# Side-chain swaps in a minibinder against a Thiothrix HEAT repeat protein

The target is the PBS lyase HEAT domain protein repeat-containing protein from Thiothrix.

Target sequence: MTDNNWRTFPRWMLEEHETDIRFNAQLSTGRAAEVTERIQREPATMQVLLKLLGDPRTALSTRIGIGVVMEDLAGTALLRQQVPKLGKLAGHPDARIRADACHYLGLSADQSAIMFLQTCHETDEDSEVREVAGDALAHLTQAG

Starting binder sequence: STMERLRRAGATAMLLLKRSLRWVDDLEEALEEFMEIFDKLKPQYFEKFLEDNPGVDEEELRELFERIKERFFERLEEAVEKEKRRR

All structures and binding effects described here are predicted by computation, and none is measured.

Step 1. The swap F38V, in helix 2 of the binder, makes the modelled interaction much stronger than that of the starting design. Neither residue has a steady contact with the target, so direct contacts do not explain the gain. The smaller valine may let the binder's helices settle into a more suitable arrangement. This variant becomes the parent, the best design so far and the basis for further swaps.

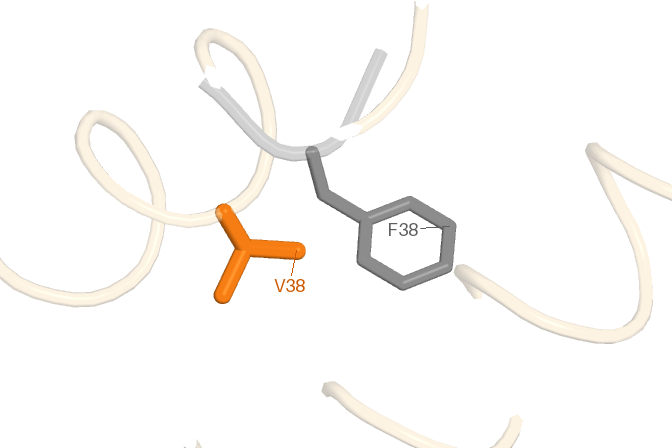
Close-up of F38V, with the old side chain in gray and the new one in orange; target residues, blue in the close-ups, are too distant to be drawn here. Dashes in these pictures mark polar contacts in a single prediction; the text follows the consensus of the predictions, so the two can differ.

Step 2. With F34V, also in helix 2, the modelled interaction gets much weaker. The parent's F34 rests against target L60, whereas the variant cannot be placed on the target with confidence. Valine is still hydrophobic, but it may be too short to reach the leucine. The swap is dropped.

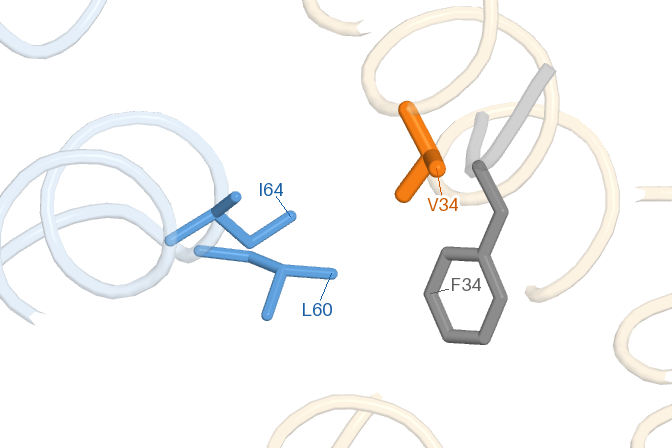
The F34V swap, shown with target residues L60 and I64.

Step 3. A13F in helix 1 greatly weakens the modelled interaction. The alanine only grazes target I64, and with phenylalanine no reliable binding arrangement emerges. A large ring probably does not fit where a methyl group sits so near the target, and the parent keeps A13.

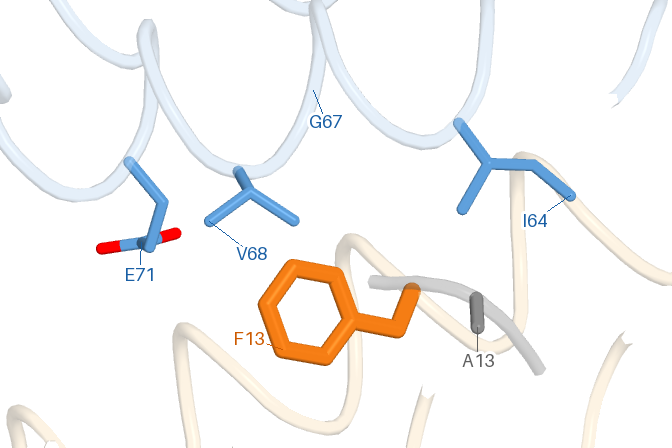
The A13F swap beside target I64, G67, V68 and E71.

Step 4. F34W puts a larger aromatic side chain on helix 2, and the modelled interaction becomes much weaker. Tryptophan still lies against target L60, but contacts shift on helix 1. Binder R19 loses target V132, binder W23 loses target E128, and binder R22 moves its salt bridge from target E128 to D126. The bulky, rigid indole may nudge the binder out of position. The parent is unchanged.

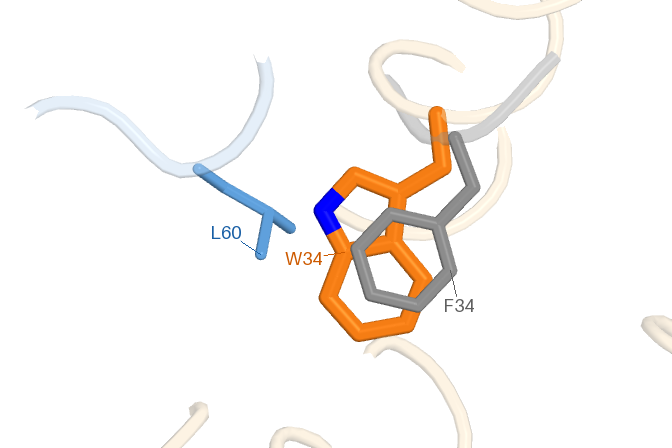
Close-up of F34W with target L60.

Step 5. The modelled interaction gets weaker with W23H in helix 1. Tryptophan spreads across target A95, R96 and E128, while histidine reaches only R96. The broad double ring seems better suited to covering the alanine and the carbon stems of the two charged residues, and W23 stays.

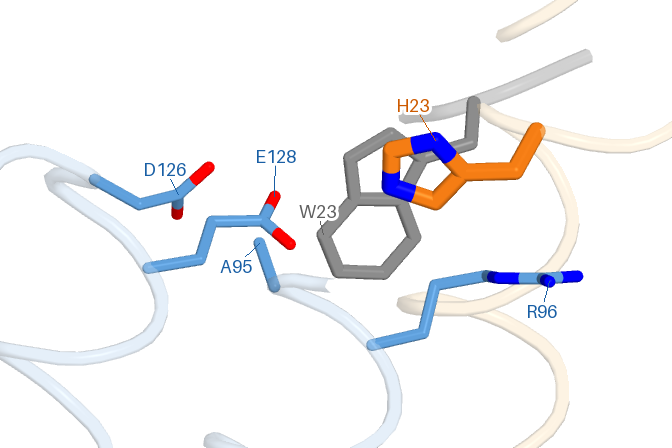
The W23H swap among target A95, R96, D126 and E128.

Step 6. I37S, in helix 2, leaves the modelled interaction far weaker. Isoleucine sits against target L60 and S61, and the serine variant has no dependable predicted placement. A small polar side chain probably leaves the nonpolar surface of L60 poorly covered. The swap is not kept.

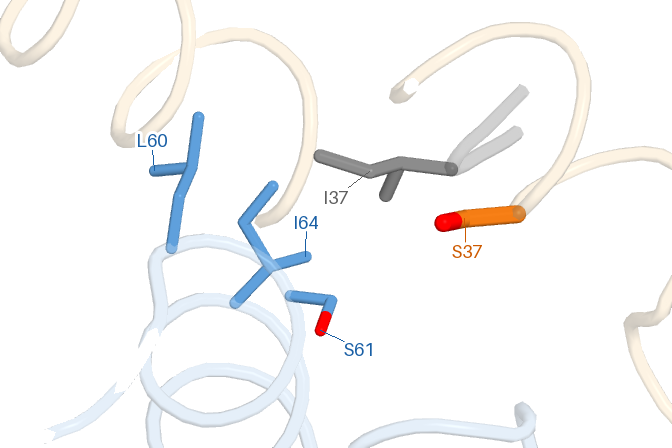
The I37S swap with target L60, S61 and I64.

Step 7. Swapping in isoleucine on helix 1, A9I, weakens the modelled interaction. Both side chains touch target V68, so the added bulk brings no new partner, and the contacts give no clear cause for the loss. Crowding is one possibility, as is the lower helix preference of a beta-branched residue. The parent retains A9.

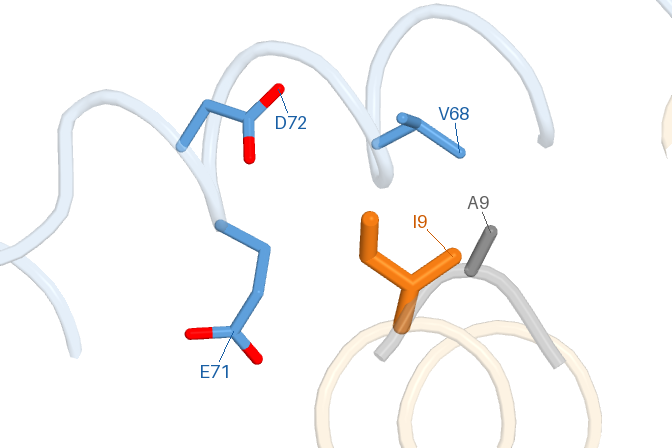
Close-up of A9I near target V68, E71 and D72.

Step 8. K40H in helix 2 gives a weaker modelled interaction. Lysine only skims target S28, T29 and G30, whereas histidine settles against T29. The closer contact evidently does not make up for what is removed, perhaps the lysine's positive charge or its flexible length. The swap is set aside.

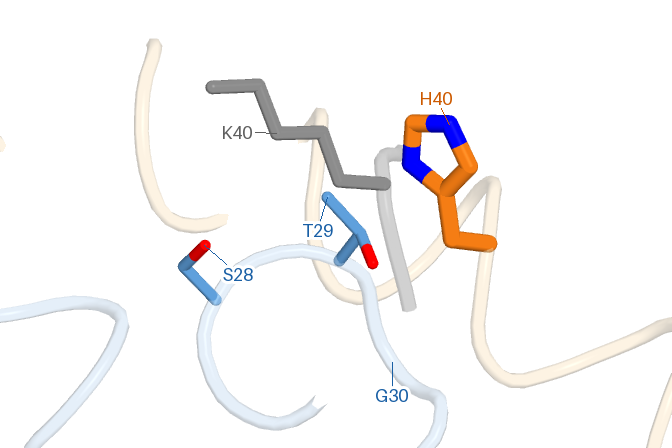
The K40H swap alongside target S28, T29 and G30.

Step 9. With K40A at the same position, the modelled interaction again weakens. Alanine brushes target S28, T29 and G30 much as lysine does. Elsewhere, binder Q44 loses its contact with target G30, and binder R22 gains a salt bridge to target D126. Together with step 8, this suggests that the long, charged side chain helps indirectly despite its light contacts. K40 remains.

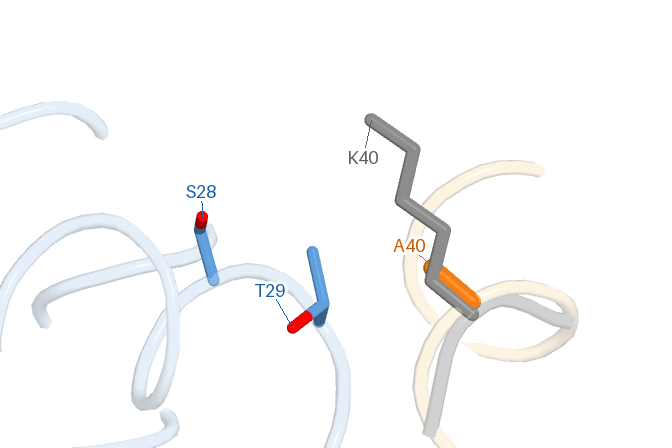
The K40A swap with target S28 and T29.

Step 10. F34R replaces an aromatic residue on helix 2 with a charged one, and the modelled interaction gets much stronger. Arginine keeps the contact with target L60, and the differences appear on helix 1. Binder R19 gains a hydrogen bond to target H103, and binder W23 extends onto target A99 and D126. In exchange, binder L15, R19 and S20 lose contact with target H103, A99 and L60, respectively. Arginine's long, flexible stem may offer the reach that valine lacks without the rigid bulk of an aromatic ring, letting helix 1 seat better. The parent now carries F38V and F34R.

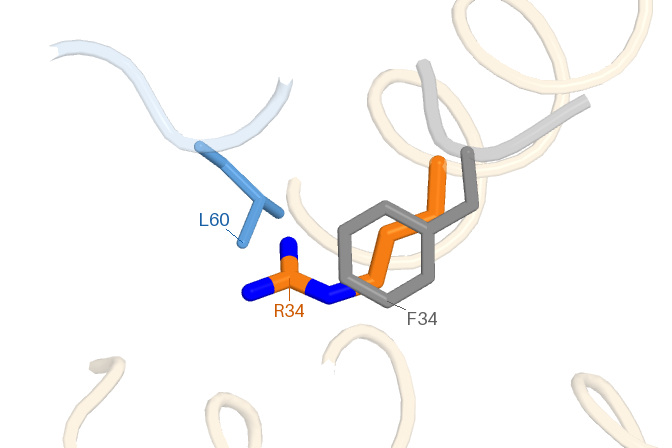
Close-up of F34R with target L60.

Step 11. R19N in helix 1 makes the modelled interaction much weaker. The parent's arginine forms a salt bridge with target D100, hydrogen bonds to H103, and lies along H103, E128 and V132. Asparagine keeps only the hydrogen bond to H103, and the binder sits differently on the target. This acidic area appears to need both the reach and the charge of arginine, which is retained.

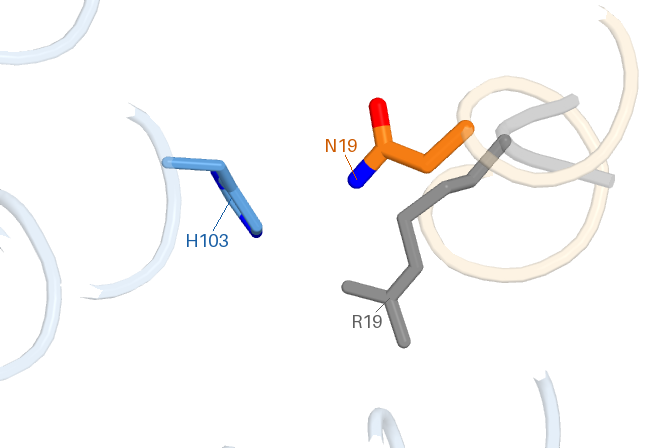
The R19N swap with target H103, the old binder being laid onto the new pose.

Step 12. A large drop in the modelled interaction follows T12Y in helix 1. Threonine fits against target G67 and V68. Tyrosine touches target G67, H103 and Y104 and hydrogen bonds to D100 and Y104, while binder L16 picks up target L60 and R63. However, binder R19 loses its hydrogen bond to target H103, and binder R22 loses its salt bridge to target E128. The ring may intrude on the site that R19 uses, costing more than its new contacts return. T12 stays.

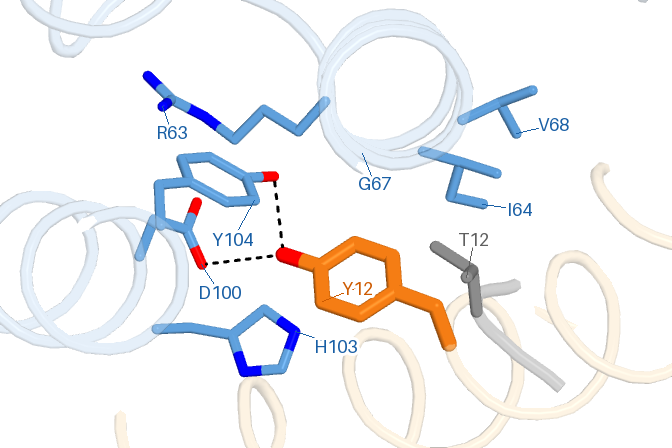
The T12Y swap among target R63, I64, G67, V68, D100, H103 and Y104.

Step 13. I37R in helix 2 sharply weakens the modelled interaction. Isoleucine presses on target L60, while arginine makes only a glancing contact with S61. On helix 1, binder S20 takes over from L17 in touching target L60. With serine also unfavorable here, the position seems to call for a compact hydrophobic side chain, even though arginine suits position 34 one turn away. The swap is discarded.

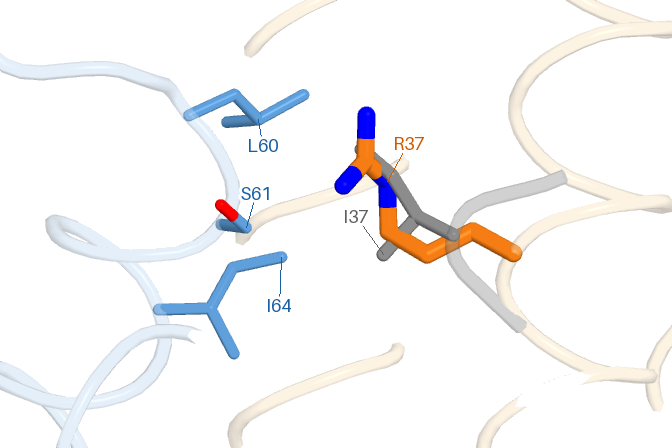
Close-up of I37R with target L60, S61 and I64.

Step 14. Y45M in helix 2 leaves the modelled interaction about the same. Tyrosine and methionine both rest on target G30, a loop residue, which suggests that this contact needs neither the ring nor its hydroxyl group. The parent keeps Y45.

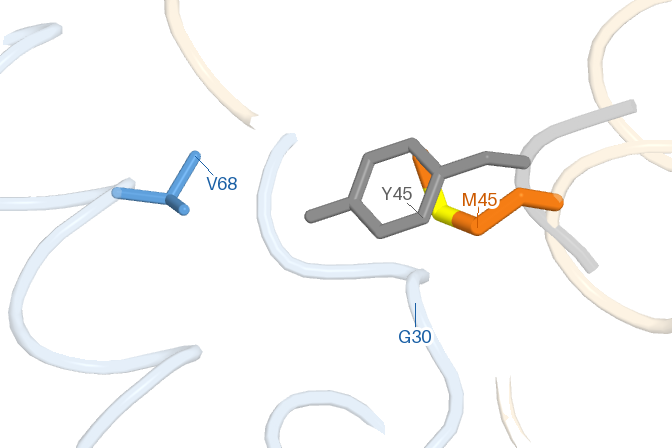
The Y45M swap with target G30 and V68.

Step 15. With L41M in helix 2, the modelled interaction is essentially unchanged. Leucine contacts target T29 and I64, and methionine keeps I64 while trading T29 for S28, G30 and S61. Binder R8 also gains contact with target E71, and binder Q44 with target G30 and R31. Touching more residues brings no clear predicted benefit, and either hydrophobic side chain appears adequate. L41 is retained.

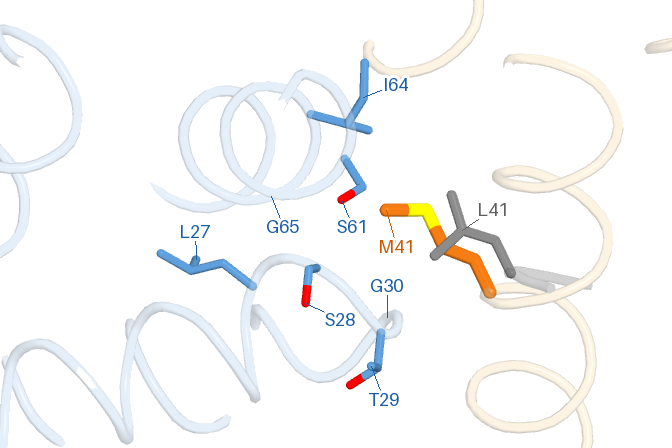
The L41M swap among target L27, S28, T29, G30, S61, I64 and G65.

Step 16. The modelled interaction holds roughly steady with L16F in helix 1. Leucine meets only target I64, whereas phenylalanine also reaches R63, G67, D100, H103 and Y104. Binder R19 meanwhile loses its hydrogen bond to target H103, as it does with T12Y. The wider coverage and the lost bond may offset each other, and the parent keeps L16.

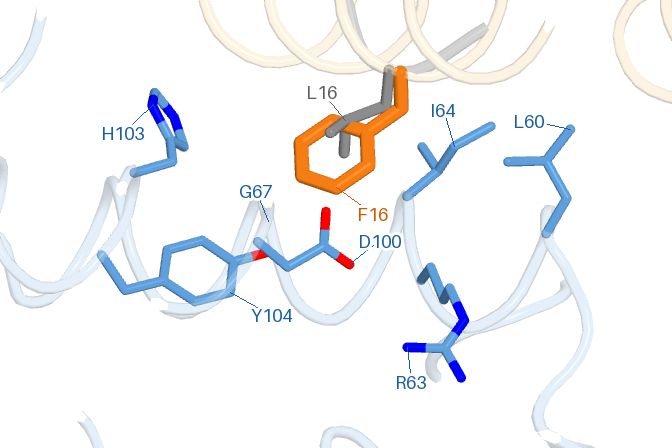
The L16F swap among target L60, R63, I64, G67, D100, H103 and Y104.

Step 17. R22D reverses a charge on helix 1, and the modelled interaction gets far weaker. Arginine hydrogen bonds to target S127 and lies against E128, with which it forms a salt bridge. The aspartate variant yields no trustworthy model of the complex. A short acidic side chain cannot make that ion pair and is probably repelled by target E128 and E131. R22 stays.

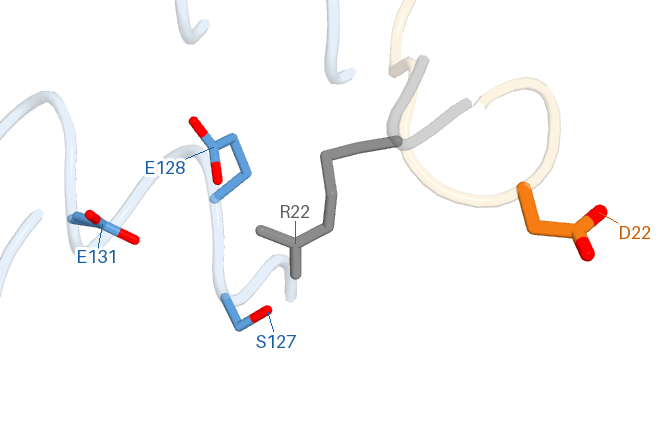
The R22D swap with target S127, E128 and E131, the variant being laid onto the parent's pose.

Step 18. Q44G in helix 2 strengthens the modelled interaction. Glutamine leans on target T29, whereas glycine forms a hydrogen bond from its backbone to that of T29. Binder Y45 gains a similar bond between backbones with target G30, and binder L41 now touches target S28. Binder S20 also replaces L17 against target L60. Although glycine usually destabilizes a helix, removing the side chain here probably lets the two main chains come close enough to pair. The swap is carried forward.

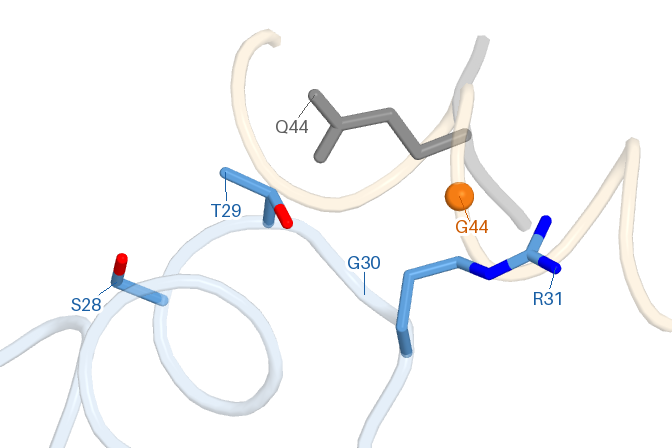
Close-up of Q44G with target S28, T29, G30 and R31.

The best design of the series combines F38V, F34R and Q44G. Its modelled interaction is much stronger than that of the starting design, and its interface is predicted with confidence.

Final binder sequence: STMERLRRAGATAMLLLKRSLRWVDDLEEALEERMEIVDKLKPGYFEKFLEDNPGVDEEELRELFERIKERFFERLEEAVEKEKRRR

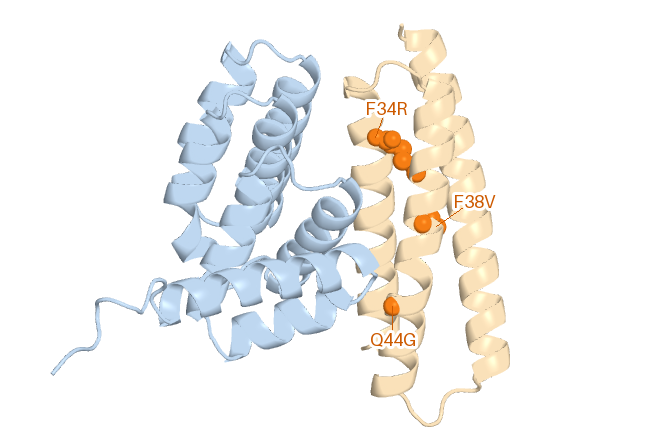
The whole final complex, with the target in pale blue, the binder in pale orange and the side chains that differ from the start as orange spheres.

The predictions favor a binder that meets the target's acidic patch with long, positively charged side chains on helix 1. In the final design, binder R19 pairs with target D100 and hydrogen bonds to H103, while binder R22 pairs with target E128 and E131. Beside them a broad aromatic is preferred, with binder W23 covering target A95, R96, A99, D126 and E128. Further salt bridges join binder R5 to target D72, binder E47 and E51 to target R31, and binder K48 to target E37, although no swap tests their importance.

Around target L60 and I64, the models favor nonpolar packing, supplied by binder L16, L17, I37 and L41. Position 37 does best with isoleucine, while 16 and 41 each tolerate another hydrophobic residue. Among the residues tried, flexible arginine is preferred at binder position 34, valine at 38 and lysine at 40. Glycine at 44 appears to let the binder's backbone bond to target T29 and G30.

The predictions argue against added bulk at binder positions 9, 12 and 13, which lie close to the target helix bearing I64, G67 and V68. They also disfavor giving up the arginine at 19 or 22, shrinking the ring at 23, placing valine or tryptophan at 34, and putting a polar or charged side chain at 37. Extra contacts alone do not predict stronger binding, particularly when they come at the expense of the bonds made by binder R19 and R22.